# A minibinder against a DUF3168 domain-containing protein

A loop proline, with a leucine two places before it, marked the binding site on this target, a DUF3168 domain-containing protein from Gemmataceae. All structures and binding outcomes here were computed, and none came from an experiment.

Target sequence: MSESFDIVLSKPLAPDAIAAALADLIPPGLRVDVRGEMADLPDEPGAVWALVGRSGDPAWPCVLNVLVCRDECGLGPYPDLRIAAGLGERFGADAVCGTHPFVGDLDPLDPYWSLACVGGQWHLASTVRARFMAGEPLPDEGVRLVRPVTVPE

Starting binder, 91 residues: SEEKKKLKLTEVKIIMRRLFGKTMDYYEKGEMTDEVAERLKKLNKELKDNVDDEKQYYKDLISKQIDILDKDNPSALDDLRKEMNVKFSKD

Computed backbone of the complex, before any changes:
Amino acid sequence: MSESFDIVLSKPLAPDAIAAALADLIPPGLRVDVRGEMADLPDEPGAVWALVGRSGDPAWPCVLNVLVCRDECGLGPYPDLRIAAGLGERFGADAVCGTHPFVGDLDPLDPYWSLACVGGQWHLASTVRARFMAGEPLPDEGVRLVRPVTVPE
Amino acid sequence: SEEKKKLKLTEVKIIMRRLFGKTMDYYEKGEMTDEVAERLKKLNKELKDNVDDEKQYYKDLISKQIDILDKDNPSALDDLRKEMNVKFSKD
């Protein structure tokens, strides 16, 4: 089965720039498709498919929905984190992904926790309103870094 | 009137996709139990309550996922994915 996930980035990125960066993250010769419009999986998908959207939030203008279509893309066990870190480094941006079981002490079904890569380091993070809905006070910022985390191999 | 603390549209889209992904994953792995389905329905209902009233189409999409879980109808997930993809890309 293909693997699908979202990455949120702190800079606006064009589809062509994202495609070049993704191609550098996977083995040569594997096709990457990045589009600015939503589309179904093509009949003959490449290795990585991504859709780029705008969020309307000036702090987080780029929302990337990624589908990894092949296991042999060299992205490791956490393709969302690998891609987010690579894009963040290449474009000097912060990135936000979903959580993974290795974080611990989180309900695996709870969608309100995130992992954020800031300054090349991963953190457990949450949005302001997501933490409010979980019973925490409403802070001033939209994304709050809670504690550093180490991504295992 | 009561205070309305609603999620930003960006947050709604992200949370909707995360909940959809969990629903898909649990069905595909054969791990969807009545308990997991009830928890996912509750999470989707809570999300729906925090979507702006003016964003009815998003509320309708969340309700479709709730209905899939309630009726144990995973065959409808592909159509829901397509609807979400179309709407999210235009907003």
């Amino acid at each position: 089965m293909s693997e699908s996930f979202d990455i949120v980035l702190s800079k606006p990125l064009a589809p062509d720039a994202i495609a070049a960066a993704l191609a550098d993250l996977i083995p040569p010769g594997l096709r990457v498709d990045v589009r600015g419009e939503m589309a179904d999986l093509p009949d003959e998908p490449g290795a990585v498919w991504a859709l780029v959207g705008r969020s309307g939030d000036p702090a987080w203008p780029c929302v990337l929905n990624v589908l990894v279509c092949r296991d042999e893309c060299g992205l490791g066990p956490y393709p969302d984190l690998r891609i987010a870190a690579g894009l963040g480094e290449r474009f000097g941006a912060d990135a936000v992904c979903g959580t993974h079981p290795f974080v611990g002490d989180l309900d695996p079904l709870d969608p309100y926790w995130s992992l954020a890569c800031v300054g090349g380091q991963w953190h457990l993070a949450s949005t302001v309103r997501a933490r409010f809905m979980a019973g925490e006070p409403l802070p001033d910022e939209g994304v709050r870094l809670v504690r550093p985390v180490t991504v295992p191999e | 009137s009561e205070e309305k603390k609603k999620l930003k549209l960006t947050e709604v889209k992200i949370i909707m996709r995360r909940l959809f992904g969990k629903t898909m994953d649990y069905y595909e792995k054969g791990e969807m139990t009545d308990e997991v389905a009830e928890r996912l329905k509750k999470l989707n209902k809570e999300l729906k309550d925090n979507v702006d009233d003016e964003k009815q189409y998003y509320k309708d999409l969340i309700s479709k996922q709730i209905d899939i879980l309630d009726k144990d109808n995973p065959s409808a997930l592909d159509d829901l994915r397509k609807e979400m993809n179309v709407k999210f890309s235009k907003d």

The binder's first two helices gathered around that pair, the target's P111 and L109. Helix 1 also crossed the neighbouring strands, while helix 4 rested against the target's M38.

## 1. K6Y and E11D

These helix 1 replacements left predicted affinity about level, and the start remained the running best. Y6 gave up a backbone hydrogen bond to the target's R129 and only grazed L138. D11 settled against the target's V128, which glutamate had merely brushed.

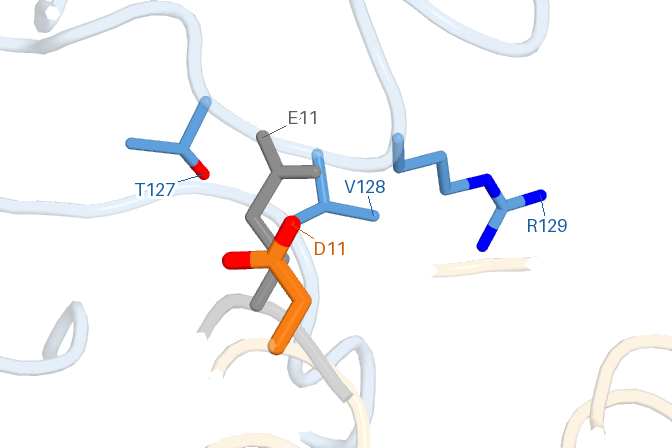
E11D near T127, V128 and R129, with the old side chain gray, the new one orange and target residues blue. Here and below, any dashes link polar atoms that lie close in one sampled model; some don't hold up in repeat predictions, and the text doesn't count them.

## 2. L19W and L43V

Predicted affinity fell sharply with L19W and L43V, and the mutant had no reliable placement. Both leucines had touched the target's P111, and L43 also met L109. A bulky indole beside a shortened side chain may have spoiled that hydrophobic fit.

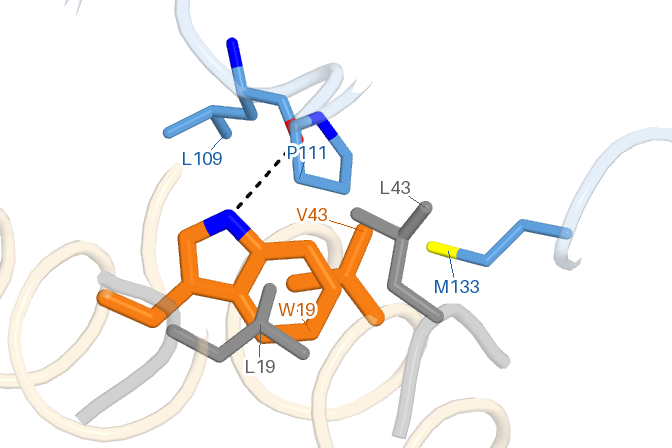
L19W and L43V with the target's L109, P111 and M133.

## 3. K6Q, L19I and K22A

This trio was expected to reduce affinity greatly. I19 still met the target's P111, but Q6 lost the bond to R129, and A22 could not reach the P108 backbone. Binder residues V36 and L40 also left L109, suggesting a looser hold on the whole loop.

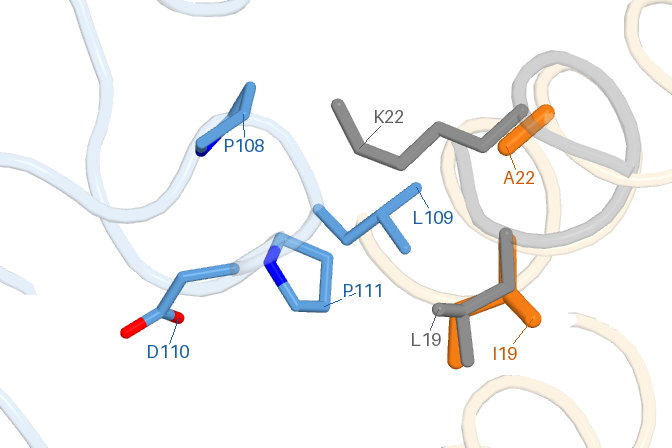
K22A and L19I beside target residues P108 to P111.

## 4. M24E, D78E and F88M

Predicted affinity scarcely moved with these replacements, which were not kept. None of the positions, in helices 1 and 4, touched the target consistently before or after.

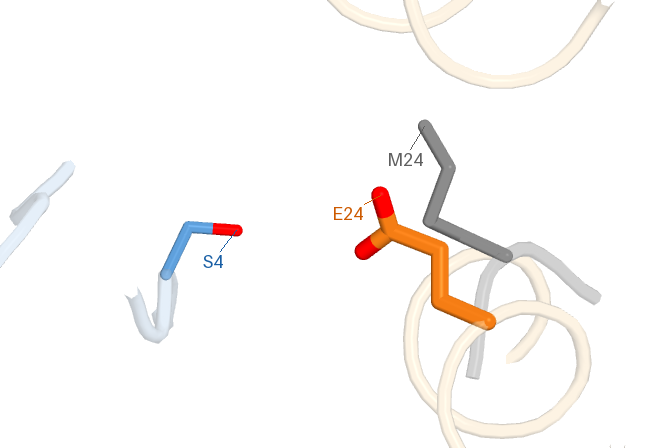
M24E with the target's S4.

## 5. L19R, R39I and S89N

A steep fall in predicted affinity followed this combination, and no dependable pose emerged. R19 brought charge to a nonpolar contact with the target's P111, while I39 could not keep the salt bridge to D107. Either might explain it, as might disturbing S89's contact with the target's M38.

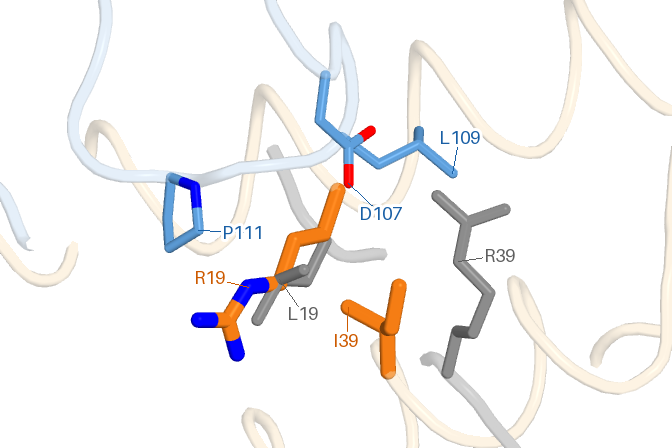
R39I and L19R with the target's D107, L109 and P111.

## 6. L7Q, R81Q and N85Y

Predicted affinity rose, and this mutant became the running best. In a shifted pose, Q7 lay against the target's G56, D57 and L138, whereas leucine had only skimmed R129 and A130. On helix 4, Y85 kept the M38 contact, reached N65 and hydrogen-bonded to S4, which Q81 just brushed. Tyrosine's ring and hydroxyl plausibly suited this partly polar surface, though no replacement was tested alone.

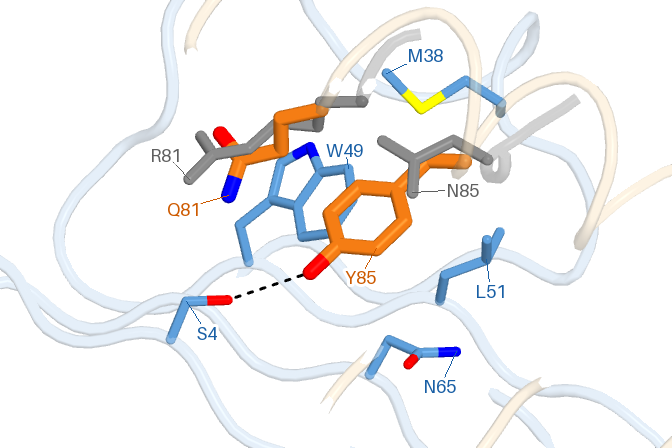
N85Y and R81Q among the target's S4, M38, W49, L51 and N65.

## 7. K6E, R17T and N50S

Together these were expected to reduce affinity severely, leaving the pose uncertain. R17 had hydrogen-bonded to the target's S4 and lain along F5 and D6, a reach threonine probably lacked. E6 reversed a charge beside the target's R54 and G56, while N50 had hardly touched M133.

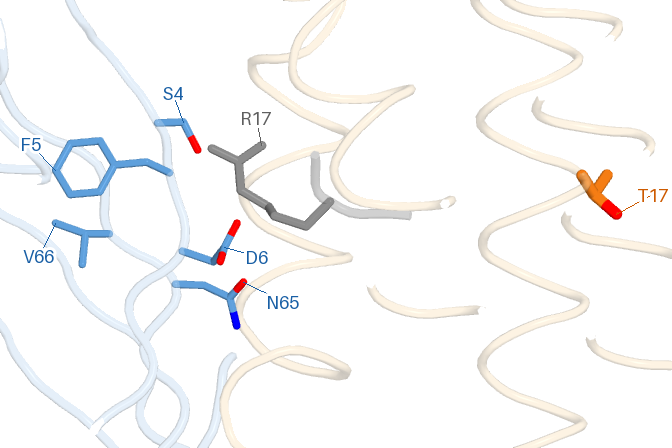
R17T, overlaid on the earlier pose, with the target's S4, F5, D6 and N65.

## 8. R18E, L19P and E28S

With these helix 1 replacements, predicted affinity plunged and the binder found no convincing position. R18 had paired with the target's D6 and hydrogen-bonded to S114 and the backbones of C97, P111 and W113. Glutamate could not donate those bonds, and proline probably distorted the helix. E28 had only grazed the target's M1.

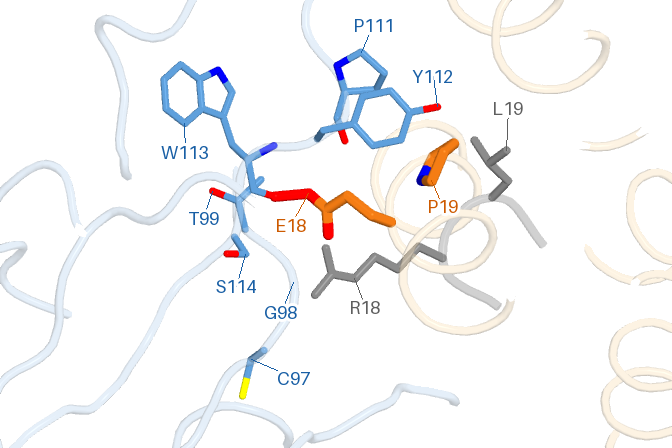
R18E and L19P with the target's C97, P111, W113 and S114.

## 9. Q7R, L19F and Q81F

Predicted affinity dropped far below the running best for this mutant. R7 kept only the target's D57, while F81 gained W49. F19 still touched P111, but binder residues K22 and L43 lost it, so the larger ring may have displaced its neighbours.

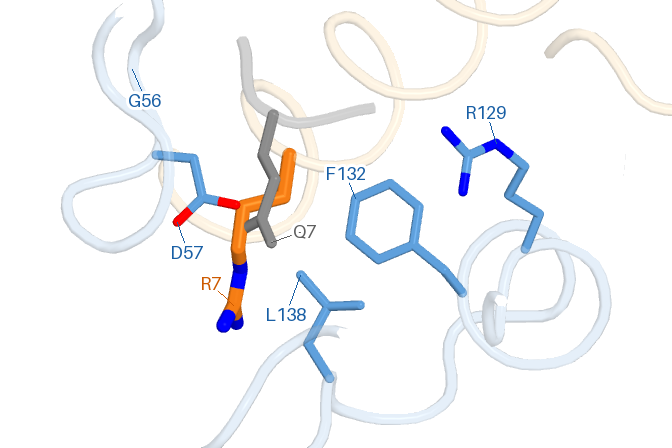
Q7R near the target's G56, D57 and L138.

## 10. E11Q, L19H and R39W

These replacements brought a large fall in predicted affinity, with no trustworthy pose. H19 put a polar ring where leucine had met the target's P111, and W39 removed the charge that paired with D107. E11 had made no lasting contact, so the other replacements seemed likelier causes.

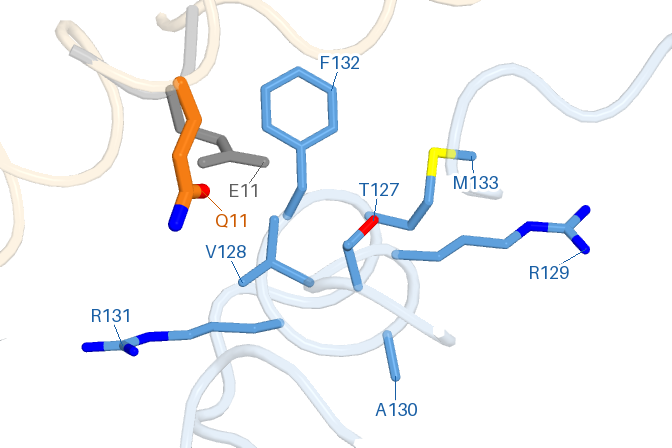
E11Q beside target residues T127 to M133.

## 11. Q7F and Y85W

This aromatic pair was expected to reduce affinity. F7 traded the target's G56, D57 and L138 for Y112 and V128. W85 added L51 but lost the hydrogen bond to S4, and the binder's S89 left M38. Extra hydrophobic surface apparently did not make up for those losses.

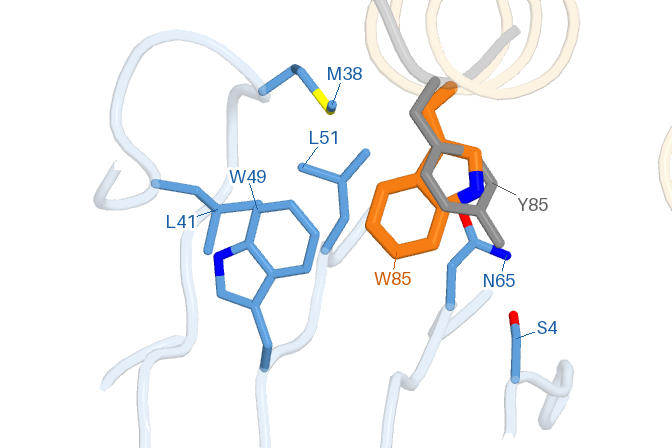
Y85W among the target's S4, M38, L51 and N65.

## 12. I14T and I15L

Predicted affinity fell heavily after these modest helix 1 replacements. L15 still met the target's P111 and Y112, while T14 lost faint contacts with V8 and V63. The binder's Q7 also left G56, and S89 left M38. Altered shape may have unsettled the helix, but the contacts did not fully explain so large a drop.

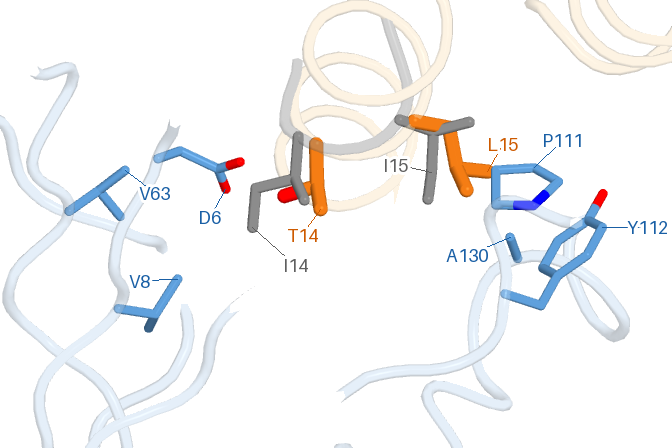
I15L and I14T with the target's D6, V8, V63, P111 and Y112.

## 13. N50S and Y85D

This pairing was expected to reduce affinity drastically, and its placement was unreliable. Aspartate replaced the ring that had spanned the target's S4, M38 and N65 with a short, charged group. That seemed a likelier cause than changing N50, which sat at the fringe.

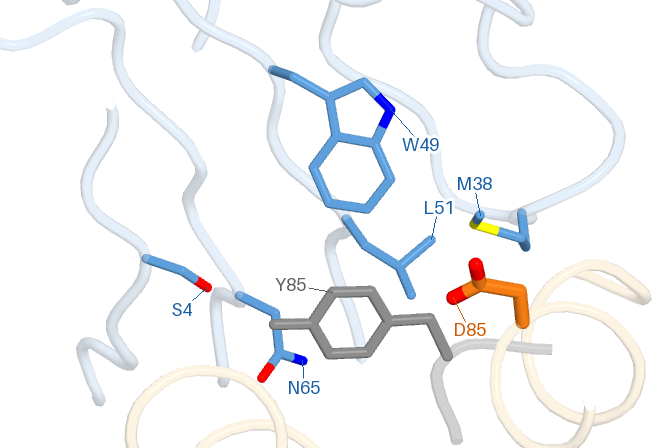
Y85D, overlaid on the earlier pose, with the target's S4, M38 and N65.

## 14. R18K and E46D

Predicted affinity held roughly steady, and the running best stayed in place. K18 lost the links to the target's D6 and C97 but still bonded to S114 and the P111 and W113 backbones. A long, positive hydrogen-bond donor seemed sufficient. Binder position 46 made no regular contact either way.

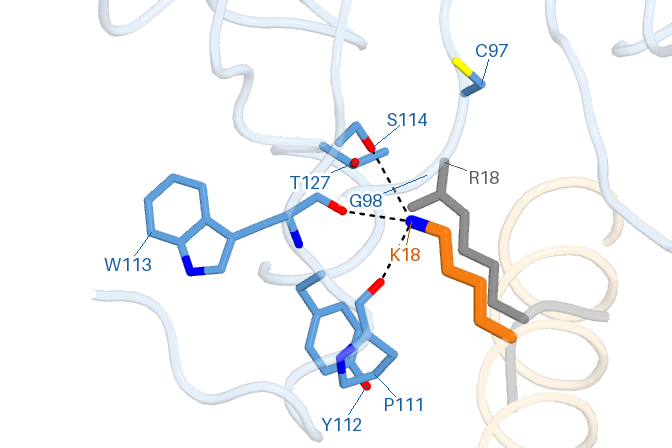
R18K with the target's C97, P111, W113 and S114.

## 15. A37K and N50S

These helix 2 replacements were expected to enhance affinity, and both were carried into a new running best. K37 stayed clear of the target, and S50 only skimmed F132 and M133. Elsewhere, the binder's K4 gained a salt bridge to D140 and E11 met R129, although Q7 left L138. Any benefit appeared indirect. The result also suggested that N50S had not driven the falls in mutants 7 and 13.

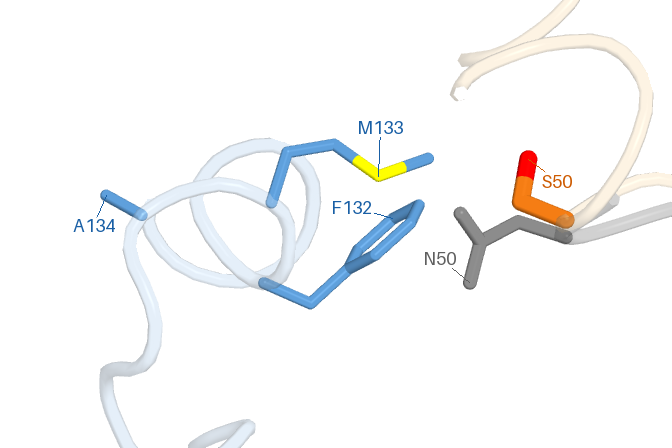
N50S beside the target's F132, M133 and A134.

## 16. D25H, T33D and D60E

Predicted affinity fell with this set, though none of these positions contacted the target steadily. The binder's R17 exchanged its D6 salt bridge and N65 contact for S4 and F5. That rearrangement may have mattered, but the contacts did not show how the replacements caused it.

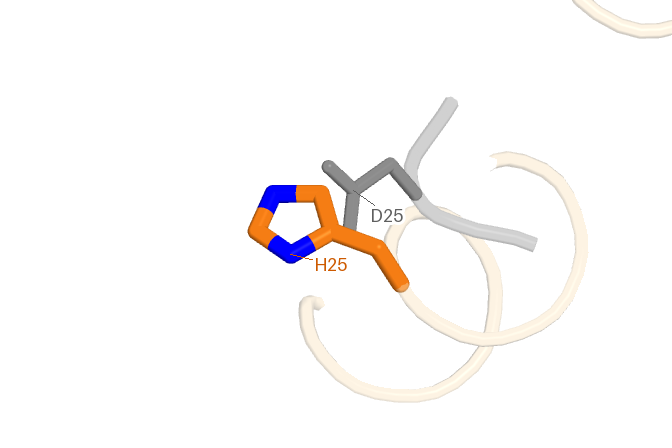
D25H, with no target residue close enough to draw.

## The final design

Mutant 15 was the overall best, carrying L7Q, A37K, N50S, R81Q and N85Y. Its predicted affinity was far above the start's, and its interface was modelled with confidence.

Final sequence: SEEKKKQKLTEVKIIMRRLFGKTMDYYEKGEMTDEVKERLKKLNKELKDSVDDEKQYYKDLISKQIDILDKDNPSALDDLQKEMYVKFSKD

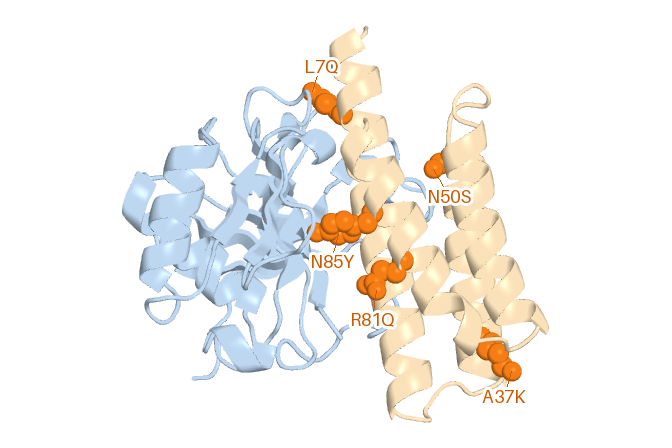
The final complex, with the target pale blue, the binder pale orange and side chains differing from the start as orange spheres.

## What the target wants

The predictions favored close hydrophobic packing around the target's L109 and P111, supplied by the binder's I15, L19, Y26, V36, L40 and L43. Every mutant that replaced L19 had much lower predicted affinity, although each carried other replacements too.

Long, positive binder side chains complemented that core: arginine or lysine at 18 for the target's backbone carbonyls and S114, K22 for the P108 backbone, and R17, R39 and K4 for D6, D107 and D140. At the edges, the favored design had Q7 hydrogen-bonding to the target's S55, G56 and R129, with E11 also pairing with R129. Its Y85 lay on the target's N65 and L67 and hydrogen-bonded to N65.

With no replacement isolated, the predictions argued broadly against reshaping binder positions 14, 15, 19 and 43, removing the positive charges at 17, 18, 22 and 39, or exchanging Q7 and Y85 for more hydrophobic or charged residues.